# Antibody Fv edits against the Shiga toxin A subunit from Rouxiella aceris

Target sequence: MKIMMILFLTGISFNSLAVKNSPCAVVGSADIDLMHAMRYDWGTNDDQDIIKSKTKITLIDNQPVSKLLAEQMAKKAIENLDYDDFEGMKNAFMEYNPRNLIVRYSFVNKEGKENILIGSSIVNDEECSVTFNGYITVKREF

Starting Fv, with VH and VL each numbered sequentially: VH: QVQLVESGGGLVKPGGSLRLSCAASGFNVVYHAMTWIRQAPGQGLEWVSYIIYPTNETYYADSVKGRFTISRDNAKNSLFLQMNSLRVEDTAVYYCARGGDASDRNVWGQGTTVTVSS VL: DIQMTQSPSSLSASVGDRVTITCRASQSIYSLLNWYQQKPGKAPKLLIYAASNLASGVPSRFSGSGSGTDFTLTISSLQPEDFATYYCQQFYSYPSYTFGQGTRLEIK

This is the structural model for those sequences.
């Protein structure tokens, strides 16, 4: 087997393993959810001091949503609704090639202080913000 | 076929109220983000309101916040826009649209006309 | 809010011309931008989703490019049915999606 053919397939194989990608599966939109976390979980308005042009974003991981994860998310979602349609909700979390994106955000404020958060955001081929699955505070200076 | 049909537009005096409806077919409105977009005569498109799934959180443009309410009804498979304290600048064609921002599944209705005039 | 600025506001072109329309965002929106076509009396129709993907049923003479803040819609060979107004829309800041002001394309 020729080494040159393996090298070409390796470079192309990474792209071919992604059968269908949406723009959401690469970038993620967790910054809105993380800014909401700073406002509502922390009880501050510090998200208003972030200099958006200095925000740094790193995609850490991109995993398909399994049937079990979709069921888990559906059970949690219906707890907070005024109607109960578990099967419909489960199907909503499984449609359109859903992905769990793990994204690291570095936010810098007007004083040059940095917050670093890692968020989990569920996206699919239709929506860049299906649901926010939570975050970790890595560094907090404001 | 996926379709959205708006209704409830009409002529109303300033300070009045209207309720717009958007009937969906071919999909369930409660499993998609849904939005209202308007277009004043001779003007561009302006986002008005948004309701997300699954949490049913609602969002509004500053120009309508406190006066308009977006909602949906699973049993009727319909989206609504309750418009109170109407102003002349609310005169527009109002479109109902399904999300799907990252795909070609973005769907618009035909629009319903609201005229706010003395 | 993220401001979307289209250029030009209007243009006239002949059948067969290559037409370009630009859209600039006030901050990076990555590739989270859609292009719409609107004909008089009709609802907008999706042409290009996520900056560069052609929507189903849209002729291949339409294409989109760009990322970050600068985006371009191109019609490679203008047809009479392409008379319309074209809008870009960002969907990065998803609760307050904003549109460009529109570009009116007139066929000579």
């Amino acid at each position: 087997m020729k080494i040159m053919m393996i090298l070409f397939l390796t470079g192309i194989s990474f792209n071919s393993l992604a059968v269908k990608n949406s723009p959401c599966a690469v970038v993620g939109s967790a910054d809105i959810d993380l800014m909401h976390a700073m406002r509502y979980d922390w009880g501050t308005n510090d998200d208003q001091d972030i200099i958006k042009s200095k925000t740094k974003i790193t995609l850490i991981d991109n995993q398909p949503v399994s049937k079990l994860l979709a069921e888990q998310m559906a059970k949690k979602a219906i707890e907070n609704l005024d109607y109960d349609d578990f099967e419909g909700m489960k199907n909503a979390f499984m449609e359109y090639n859903p992905r769990n994106l793990i994204v690291r955000y570095s936010f810098v404020n007007k004083e040059g202080k940095e917050n670093i958060l890692i968020g989990s955001s569920i996206v699919n081929d239709e929506e860049c913000s299906v649901t926010f699955n939570g975050y970790i505070t890595v560094k907090r200076e404001f | 076929q996926v379709q959205l049909v708006e209704s409830g537009g009409g002529l109303v005096k300033p300070g009045g109220s209207l309720r717009l409806s958007c009937a969906a077919s071919g999909f369930n409105v409660v499993y998609h983000a849904m939005t209202w977009i308007r277009q004043a005569p001779g003007q561009g498109l302006e986002w008005v309101s948004y309701i997300i799934y699954p949490t049913n959180e609602t969002y509004y443009a500053d120009s309508v916040k406190g006066r308009f309410t977006i909602s949906r009804d699973n049993a009727k498979n319909s989206l609504f826009l309750q418009m109170n304290s109407l102003r002349v600048e609310d005169t527009a064609v109002y479109y109902c649209a399904r999300g799907g921002d990252a795909s070609d599944r973005n769907v618009w209705g035909q629009g319903t006309t609201v005229t706010v005039s003395s | 809010d993220i401001q979307m600025t289209q250029s030009p506001s209007s243009l006239s072109a002949s059948v067969g011309d290559r037409v370009t329309i630009t859209c600039r965002a006030s901050q990076s929106i990555y590739s989270l931008l859609n292009w719409y076509q609107q004909k008089p009396g009709k609802a907008p129709k999706l042409l290009i989703y996520a900056a560069s993907n052609l929507a189903s049923g849209v002729p291949s003479r339409f294409s989109g490019s760009g990322s970050g803040t600068d985006f371009t819609l191109t019609i490679s060979s203008l047809q009479p049915e392409d008379f319309a107004t074209y809008y870009c829309q960002q969907f990065y800041s998803y609760p307050s999606y904003t549109f460009g002001q529109g570009t009116r394309l007139e066929i000579k």

The structures were modeled rather than measured, so every effect on binding is a prediction.

## Round 1: VH isoleucine 52 to arginine

With VH isoleucine 52 changed to arginine, the Fv was predicted to bind better. The isoleucine, in CDR-H2, had made no steady contact. Arginine formed a salt bridge with the target's Asp33, hydrogen-bonded to the Ser129 backbone and lay against Thr131. Its length and positive charge likely let it reach polar partners that isoleucine could not use. This became the working design.

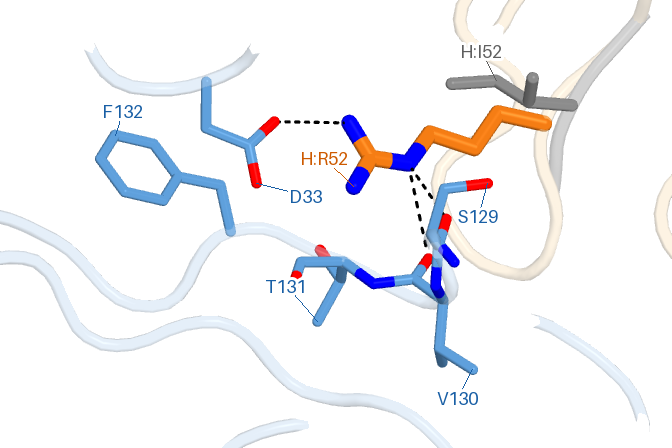
VH isoleucine 52 (gray) to arginine (orange), with target residues including Asp33, Ser129 and Thr131 in blue. Throughout, dashed lines are the polar contacts of just the one model drawn; a bond that most other predictions lack is treated as absent in the text.

## Round 2: VL phenylalanine 91 to leucine

In the VL phenylalanine 91 to leucine variant, modeled binding was about as strong as in the working design. The CDR-L3 ring had rested on the target's Cys128, and the smaller leucine lost that contact. VH Ala102 also lost its backbone hydrogen bond to the target's Glu126. Neither loss seemed costly, but phenylalanine stayed.

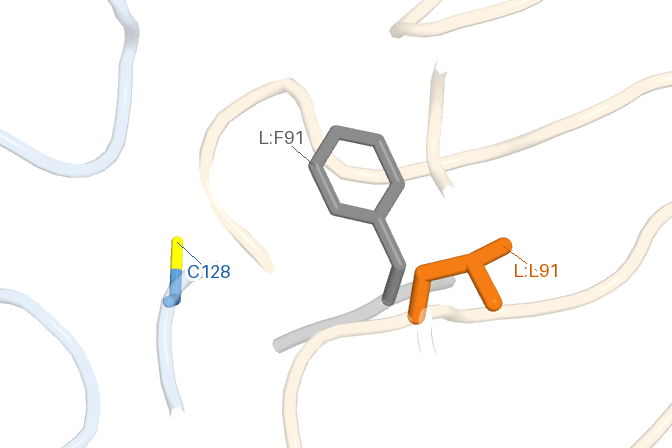
VL phenylalanine 91 to leucine, beside the target's Cys128.

## Round 3: VH serine 103 to arginine

Changing VH serine 103 to arginine probably impaired binding. The CDR-H3 serine had only grazed the target's Asp125 and Glu126. Arginine leaned on Asp125 without forming a salt bridge, while Glu126 lost its bonds to VH Arg105 and the VH Ala102 backbone. The bulky newcomer may have disturbed an existing charge pair, and it was dropped.

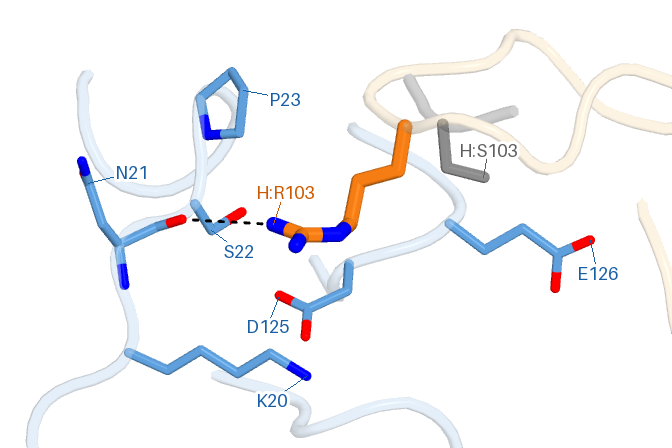
VH serine 103 to arginine, near the target's Pro23, Asp125 and Glu126.

## Round 4: VL tyrosine 94 to phenylalanine

For VL tyrosine 94 to phenylalanine, the prediction was a large improvement in binding. In CDR-L3, phenylalanine kept tyrosine's contacts with the target's Ser29, Ile32 and Ser129, but gave up His36 and a hydrogen bond to Asp33. VL Pro95 also gained contact with the target's Ile32.

The contacts do not readily explain so large a gain. Possibly the hydroxyl cost more to strip of water than its hydrogen bond repaid. The edit was kept.

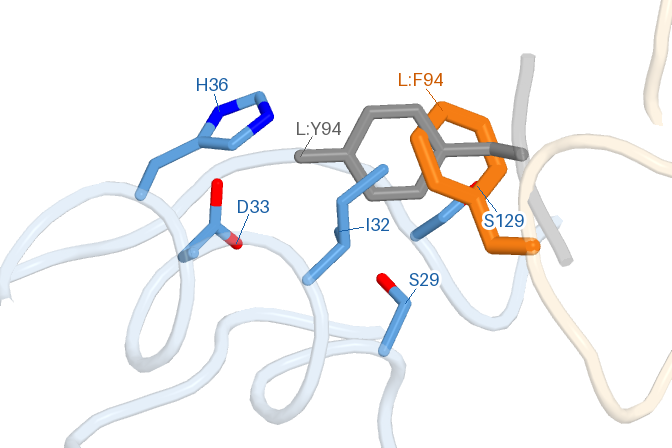
VL tyrosine 94 to phenylalanine, among the target's Ser29, Ile32, Asp33, His36 and Ser129.

## Round 5: VH arginine 105 to isoleucine

When VH arginine 105 became isoleucine, the predicted interaction suffered badly. This CDR-H3 arginine had lain against the target's Tyr96 and formed a salt bridge with Glu126. The variant could not be placed reliably, so its contacts are unknown. Losing a long, positive side chain beside an acidic loop is a plausible cause. Arginine stayed.

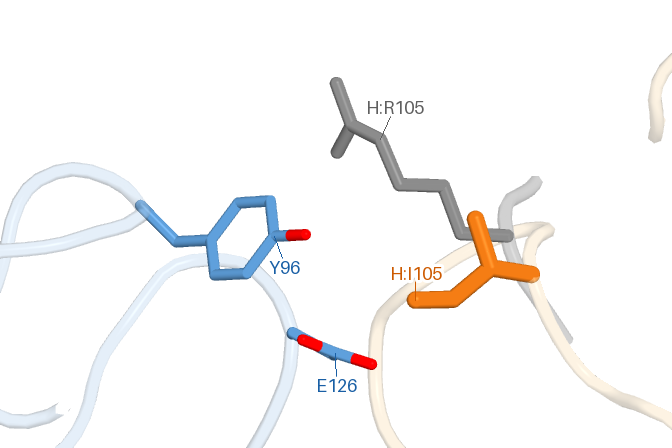
VH arginine 105 to isoleucine, with the target's Tyr96 and Glu126.

## Round 6: VH proline 54 to phenylalanine

With VH proline 54 changed to phenylalanine, the Fv was expected to bind better. The CDR-H2 proline had touched the target's helical Met89 and Phe93. Phenylalanine kept both and added Ala92 and Val130, apparently filling this hydrophobic patch more completely. Meanwhile, VH Tyr31 traded a hydrogen bond with the target's Asp85 for one with the Met89 backbone. The edit was carried forward.

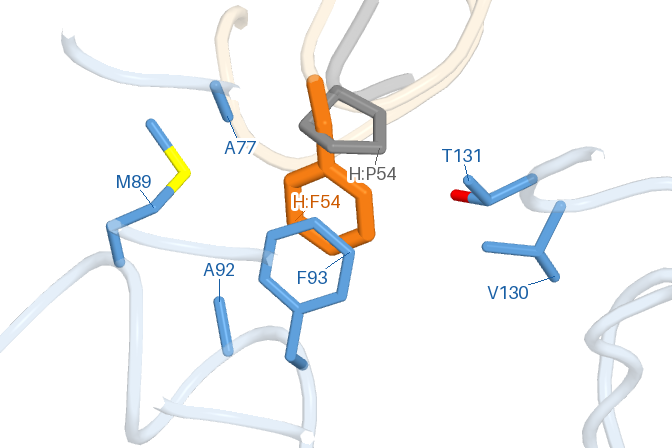
VH proline 54 to phenylalanine, by the target's Met89, Ala92, Phe93 and Val130.

## Round 7: VH alanine 102 to leucine

In the VH alanine 102 to leucine variant, computed binding was essentially level with the working design. Both residues made the same backbone hydrogen bond from CDR-H3 to the target's Glu126. Leucine also reached Pro23 and Glu127, but extra grease may offer little on such a charged surface. Alanine was retained.

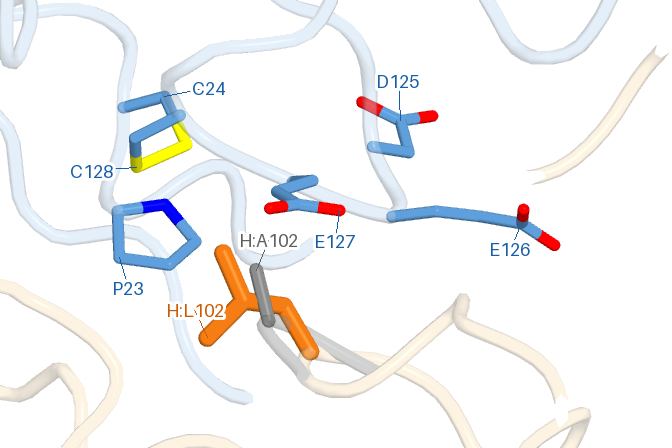
VH alanine 102 to leucine, near the target's Pro23, Glu126 and Glu127.

## Round 8: VH phenylalanine 54 to valine, VH glycine 100 to arginine, VL proline 95 to tyrosine

Together, VH phenylalanine 54 to valine, VH glycine 100 to arginine and VL proline 95 to tyrosine probably weakened binding. Valine kept the target's Met89 and Phe93 but lost Ala92 and Val130. Where glycine had hardly made contact, arginine formed salt bridges with the target's Glu126 and Glu127, and the new tyrosine settled against Ile32.

Shrinking VH residue 54 may have outweighed those gains, though the edits were not tested separately. None was kept.

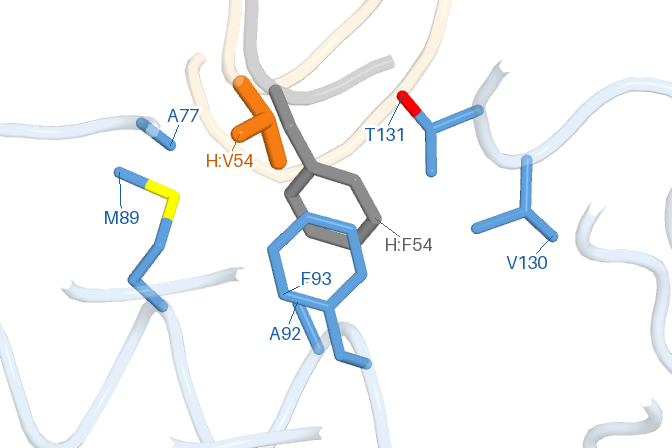
VH phenylalanine 54 to valine, by the target's Met89, Ala92, Phe93 and Val130.

## Round 9: VL tyrosine 92 to phenylalanine

For VL tyrosine 92 to phenylalanine, binding was predicted to hold. This CDR-L3 residue hydrogen-bonded to the target's Ser29 through its own backbone, which needs no side-chain hydroxyl. Phenylalanine preserved the bond and added contact with Ile57, to no clear benefit. Tyrosine stayed.

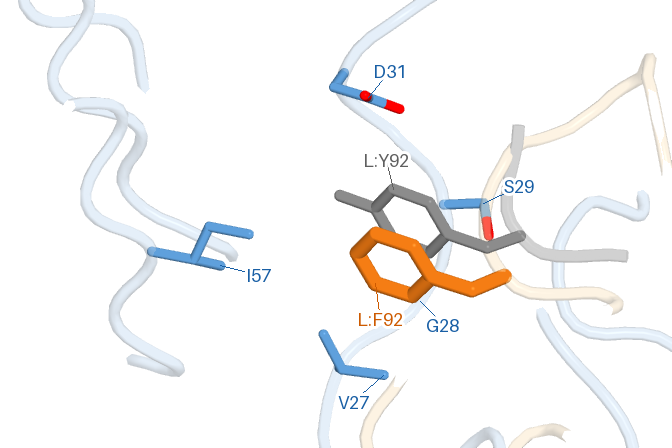
VL tyrosine 92 to phenylalanine, near the target's Val27, Ser29 and Ile57.

## Round 10: VH tyrosine 31 to histidine

When VH tyrosine 31 became histidine, the modeled interaction was largely unaffected. In CDR-H1, histidine retained the hydrogen bond to the target's Tyr83 and the contacts with Gly88 and Ala92, but no longer reached Met89. A smaller polar ring seemed sufficient, though it was not adopted.

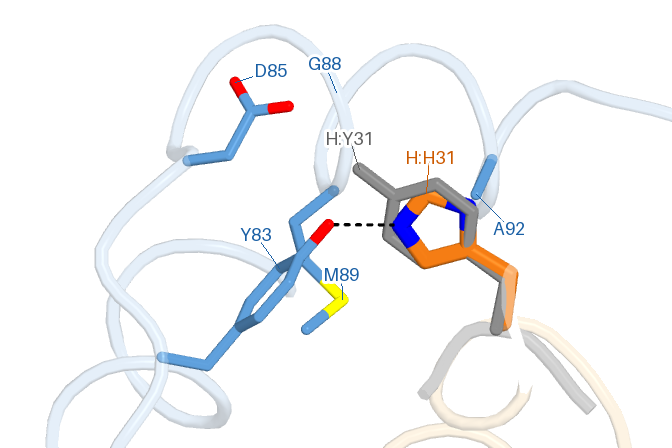
VH tyrosine 31 to histidine, with the target's Tyr83, Gly88, Met89 and Ala92.

## Round 11: VH tyrosine 53 to proline, threonine 55 to serine, aspartate 101 to proline

With VH tyrosine 53 changed to proline, threonine 55 to serine and aspartate 101 to proline, the Fv was predicted to bind better. In CDR-H2, Pro53 kept tyrosine's contact with the target's Val130 but not Glu127, and Ser55, like threonine, only brushed Leu81. In CDR-H3, Asp101 had made a backbone hydrogen bond to the target's Glu126 while holding a negative charge close to Glu127. Proline gave up that bond and rested against Glu127. VH Tyr50 and VL Tyr97 gained hydrogen bonds to the target's Ser129.

Relief of charge repulsion is a reasonable guess, but no edit can be credited alone. All three entered the working design.

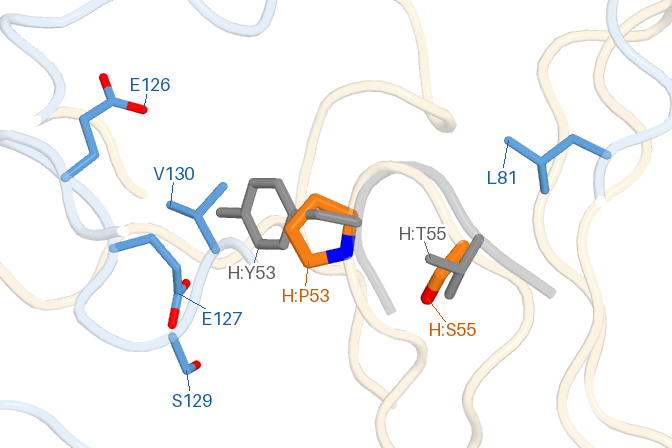
VH tyrosine 53 to proline and threonine 55 to serine, near the target's Leu81, Glu127 and Val130.

## Round 12: VH valine 30 to isoleucine, histidine 32 to asparagine, proline 53 to leucine

In the variant combining VH valine 30 to isoleucine, histidine 32 to asparagine and proline 53 to leucine, predicted binding was about as strong as before. Isoleucine extended valine's CDR-H1 contact with the target's Tyr83 to Leu81 and Met89. Asparagine lost histidine's faint contacts, and leucine met the target's Val130 as proline had. Hydrogen bonds from VH Tyr50 and VL Tyr97 disappeared, perhaps offsetting the added packing. The set was not kept.

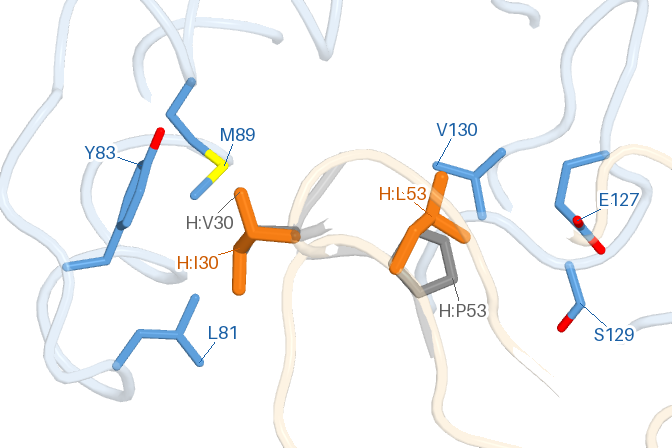
VH valine 30 to isoleucine and proline 53 to leucine, near the target's Leu81, Tyr83, Met89 and Val130.

## Round 13: VH phenylalanine 54 to aspartate, VL tyrosine 92 to asparagine, VL phenylalanine 94 to tyrosine

Combining VH phenylalanine 54 to aspartate, VL tyrosine 92 to asparagine and VL phenylalanine 94 to tyrosine probably impaired binding severely. Aspartate abandoned the hydrophobic patch and hydrogen-bonded to the target's Thr131. Asparagine lost the contacts with the target's Val27 and Ser29, while tyrosine restored the hydrogen bond to Asp33.

The blame cannot be divided, but the set removed both phenylalanines that had earlier helped on their own. It was discarded.

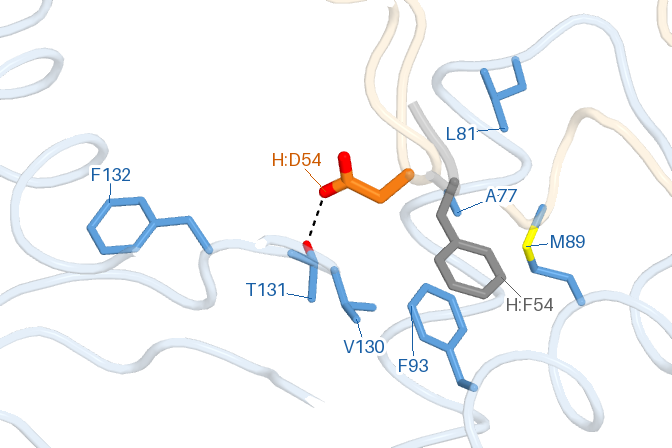
VH phenylalanine 54 to aspartate, by the target's Met89, Phe93, Val130 and Thr131.

## Round 14: VL tyrosine 92 to phenylalanine

For VL tyrosine 92 to phenylalanine, now in the newer working design, computed binding again held. Phenylalanine kept the contact with the target's Val27 and the backbone bond to Ser29, and added Ile57. The hydroxyl appeared dispensable, but tyrosine remained.

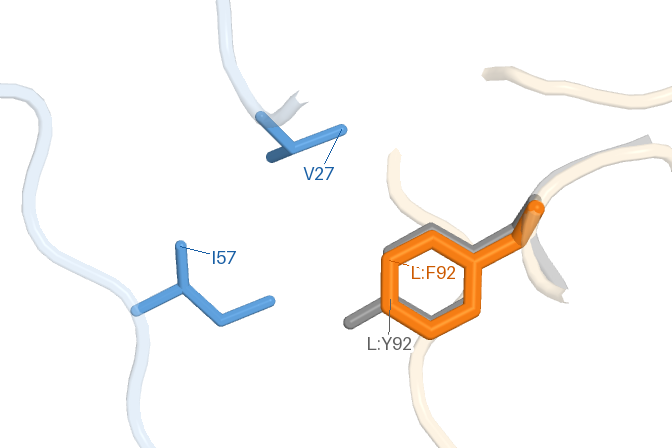
VL tyrosine 92 to phenylalanine, with the target's Val27 and Ile57.

## Round 15: VL leucine 32 to tyrosine

When VL leucine 32 became tyrosine, the predicted interaction barely changed. The CDR-L1 leucine had touched the target's Pro23. Tyrosine added Cys128 and hydrogen bonds to the backbone of Cys24, Val27 and Gly28. Bonds around the target's Ser129 also reshuffled, and the contacts do not explain the lack of gain. Leucine stayed.

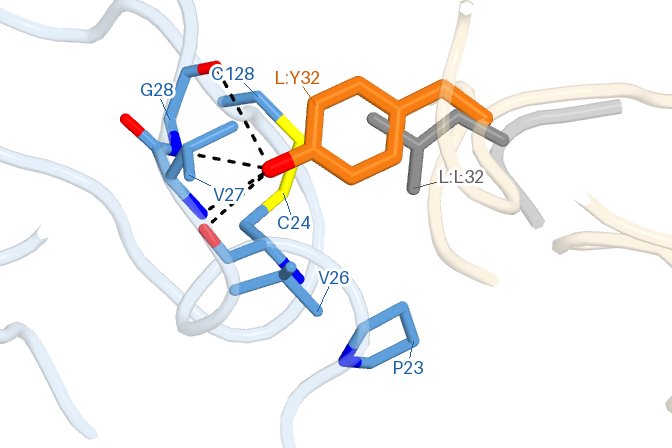
VL leucine 32 to tyrosine, among the target's Pro23, Cys24, Val27, Gly28 and Cys128.

## Round 16: VH glycine 100 to alanine

With VH glycine 100 changed to alanine, the Fv was expected to bind about equally well. Glycine's backbone hydrogen bond to the target's Glu127 gave way to alanine's contact with Glu126, seemingly an even trade. Glycine was retained.

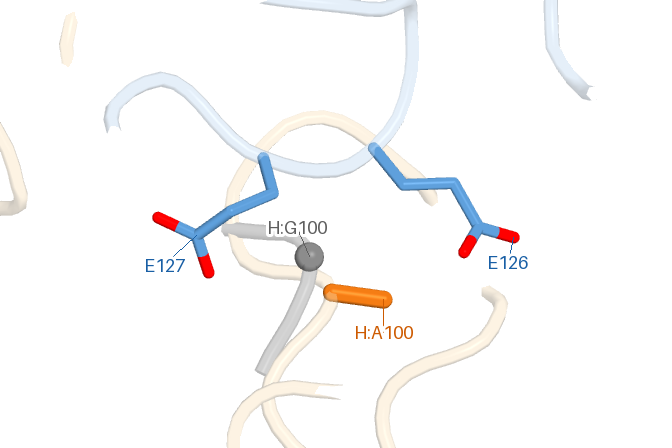
VH glycine 100 to alanine, beside the target's Glu126 and Glu127.

## The final design and what the target wants

The best design came from round 11 and was predicted to bind far better than the start, with a confidently modeled interface. It carried VH Arg52, Pro53, Phe54, Ser55 and Pro101, plus VL Phe94.

Final sequence: VH: QVQLVESGGGLVKPGGSLRLSCAASGFNVVYHAMTWIRQAPGQGLEWVSYIRPFSNETYYADSVKGRFTISRDNAKNSLFLQMNSLRVEDTAVYYCARGGPASDRNVWGQGTTVTVSS VL: DIQMTQSPSSLSASVGDRVTITCRASQSIYSLLNWYQQKPGKAPKLLIYAASNLASGVPSRFSGSGSGTDFTLTISSLQPEDFATYYCQQFYSFPSYTFGQGTRLEIK

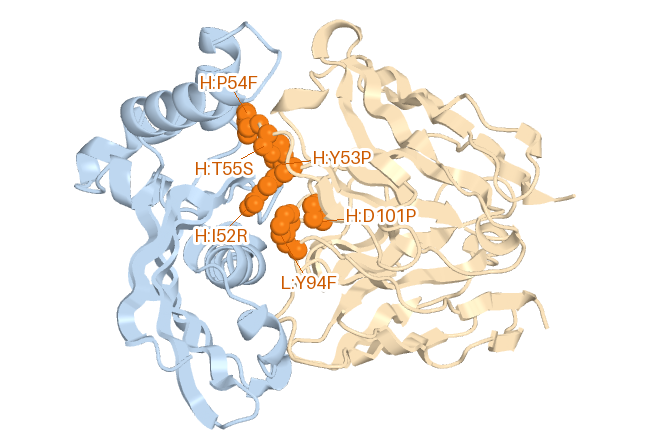
The final complex, with the target pale blue, the Fv pale orange and side chains that differ from the start as orange spheres.

The predictions favored a large hydrophobic ring at VH 54 for the target's Met89, Ala92, Phe93 and Val130, and phenylalanine over tyrosine at VL 94, against Ile32. They also favored arginines placed to pair with target acids: VH 52 with Asp33 and VH 105 with Glu126. A neutral residue at VH 101, beside the target's Glu127, may help too, though it was never tested alone.

They argued against replacing VH Arg105 with isoleucine, crowding in another arginine at VH 103 and, less certainly, putting a small or acidic side chain at VH 54. Extra contacts at VH 102, VL 32 or VL 92 brought no clear predicted gain.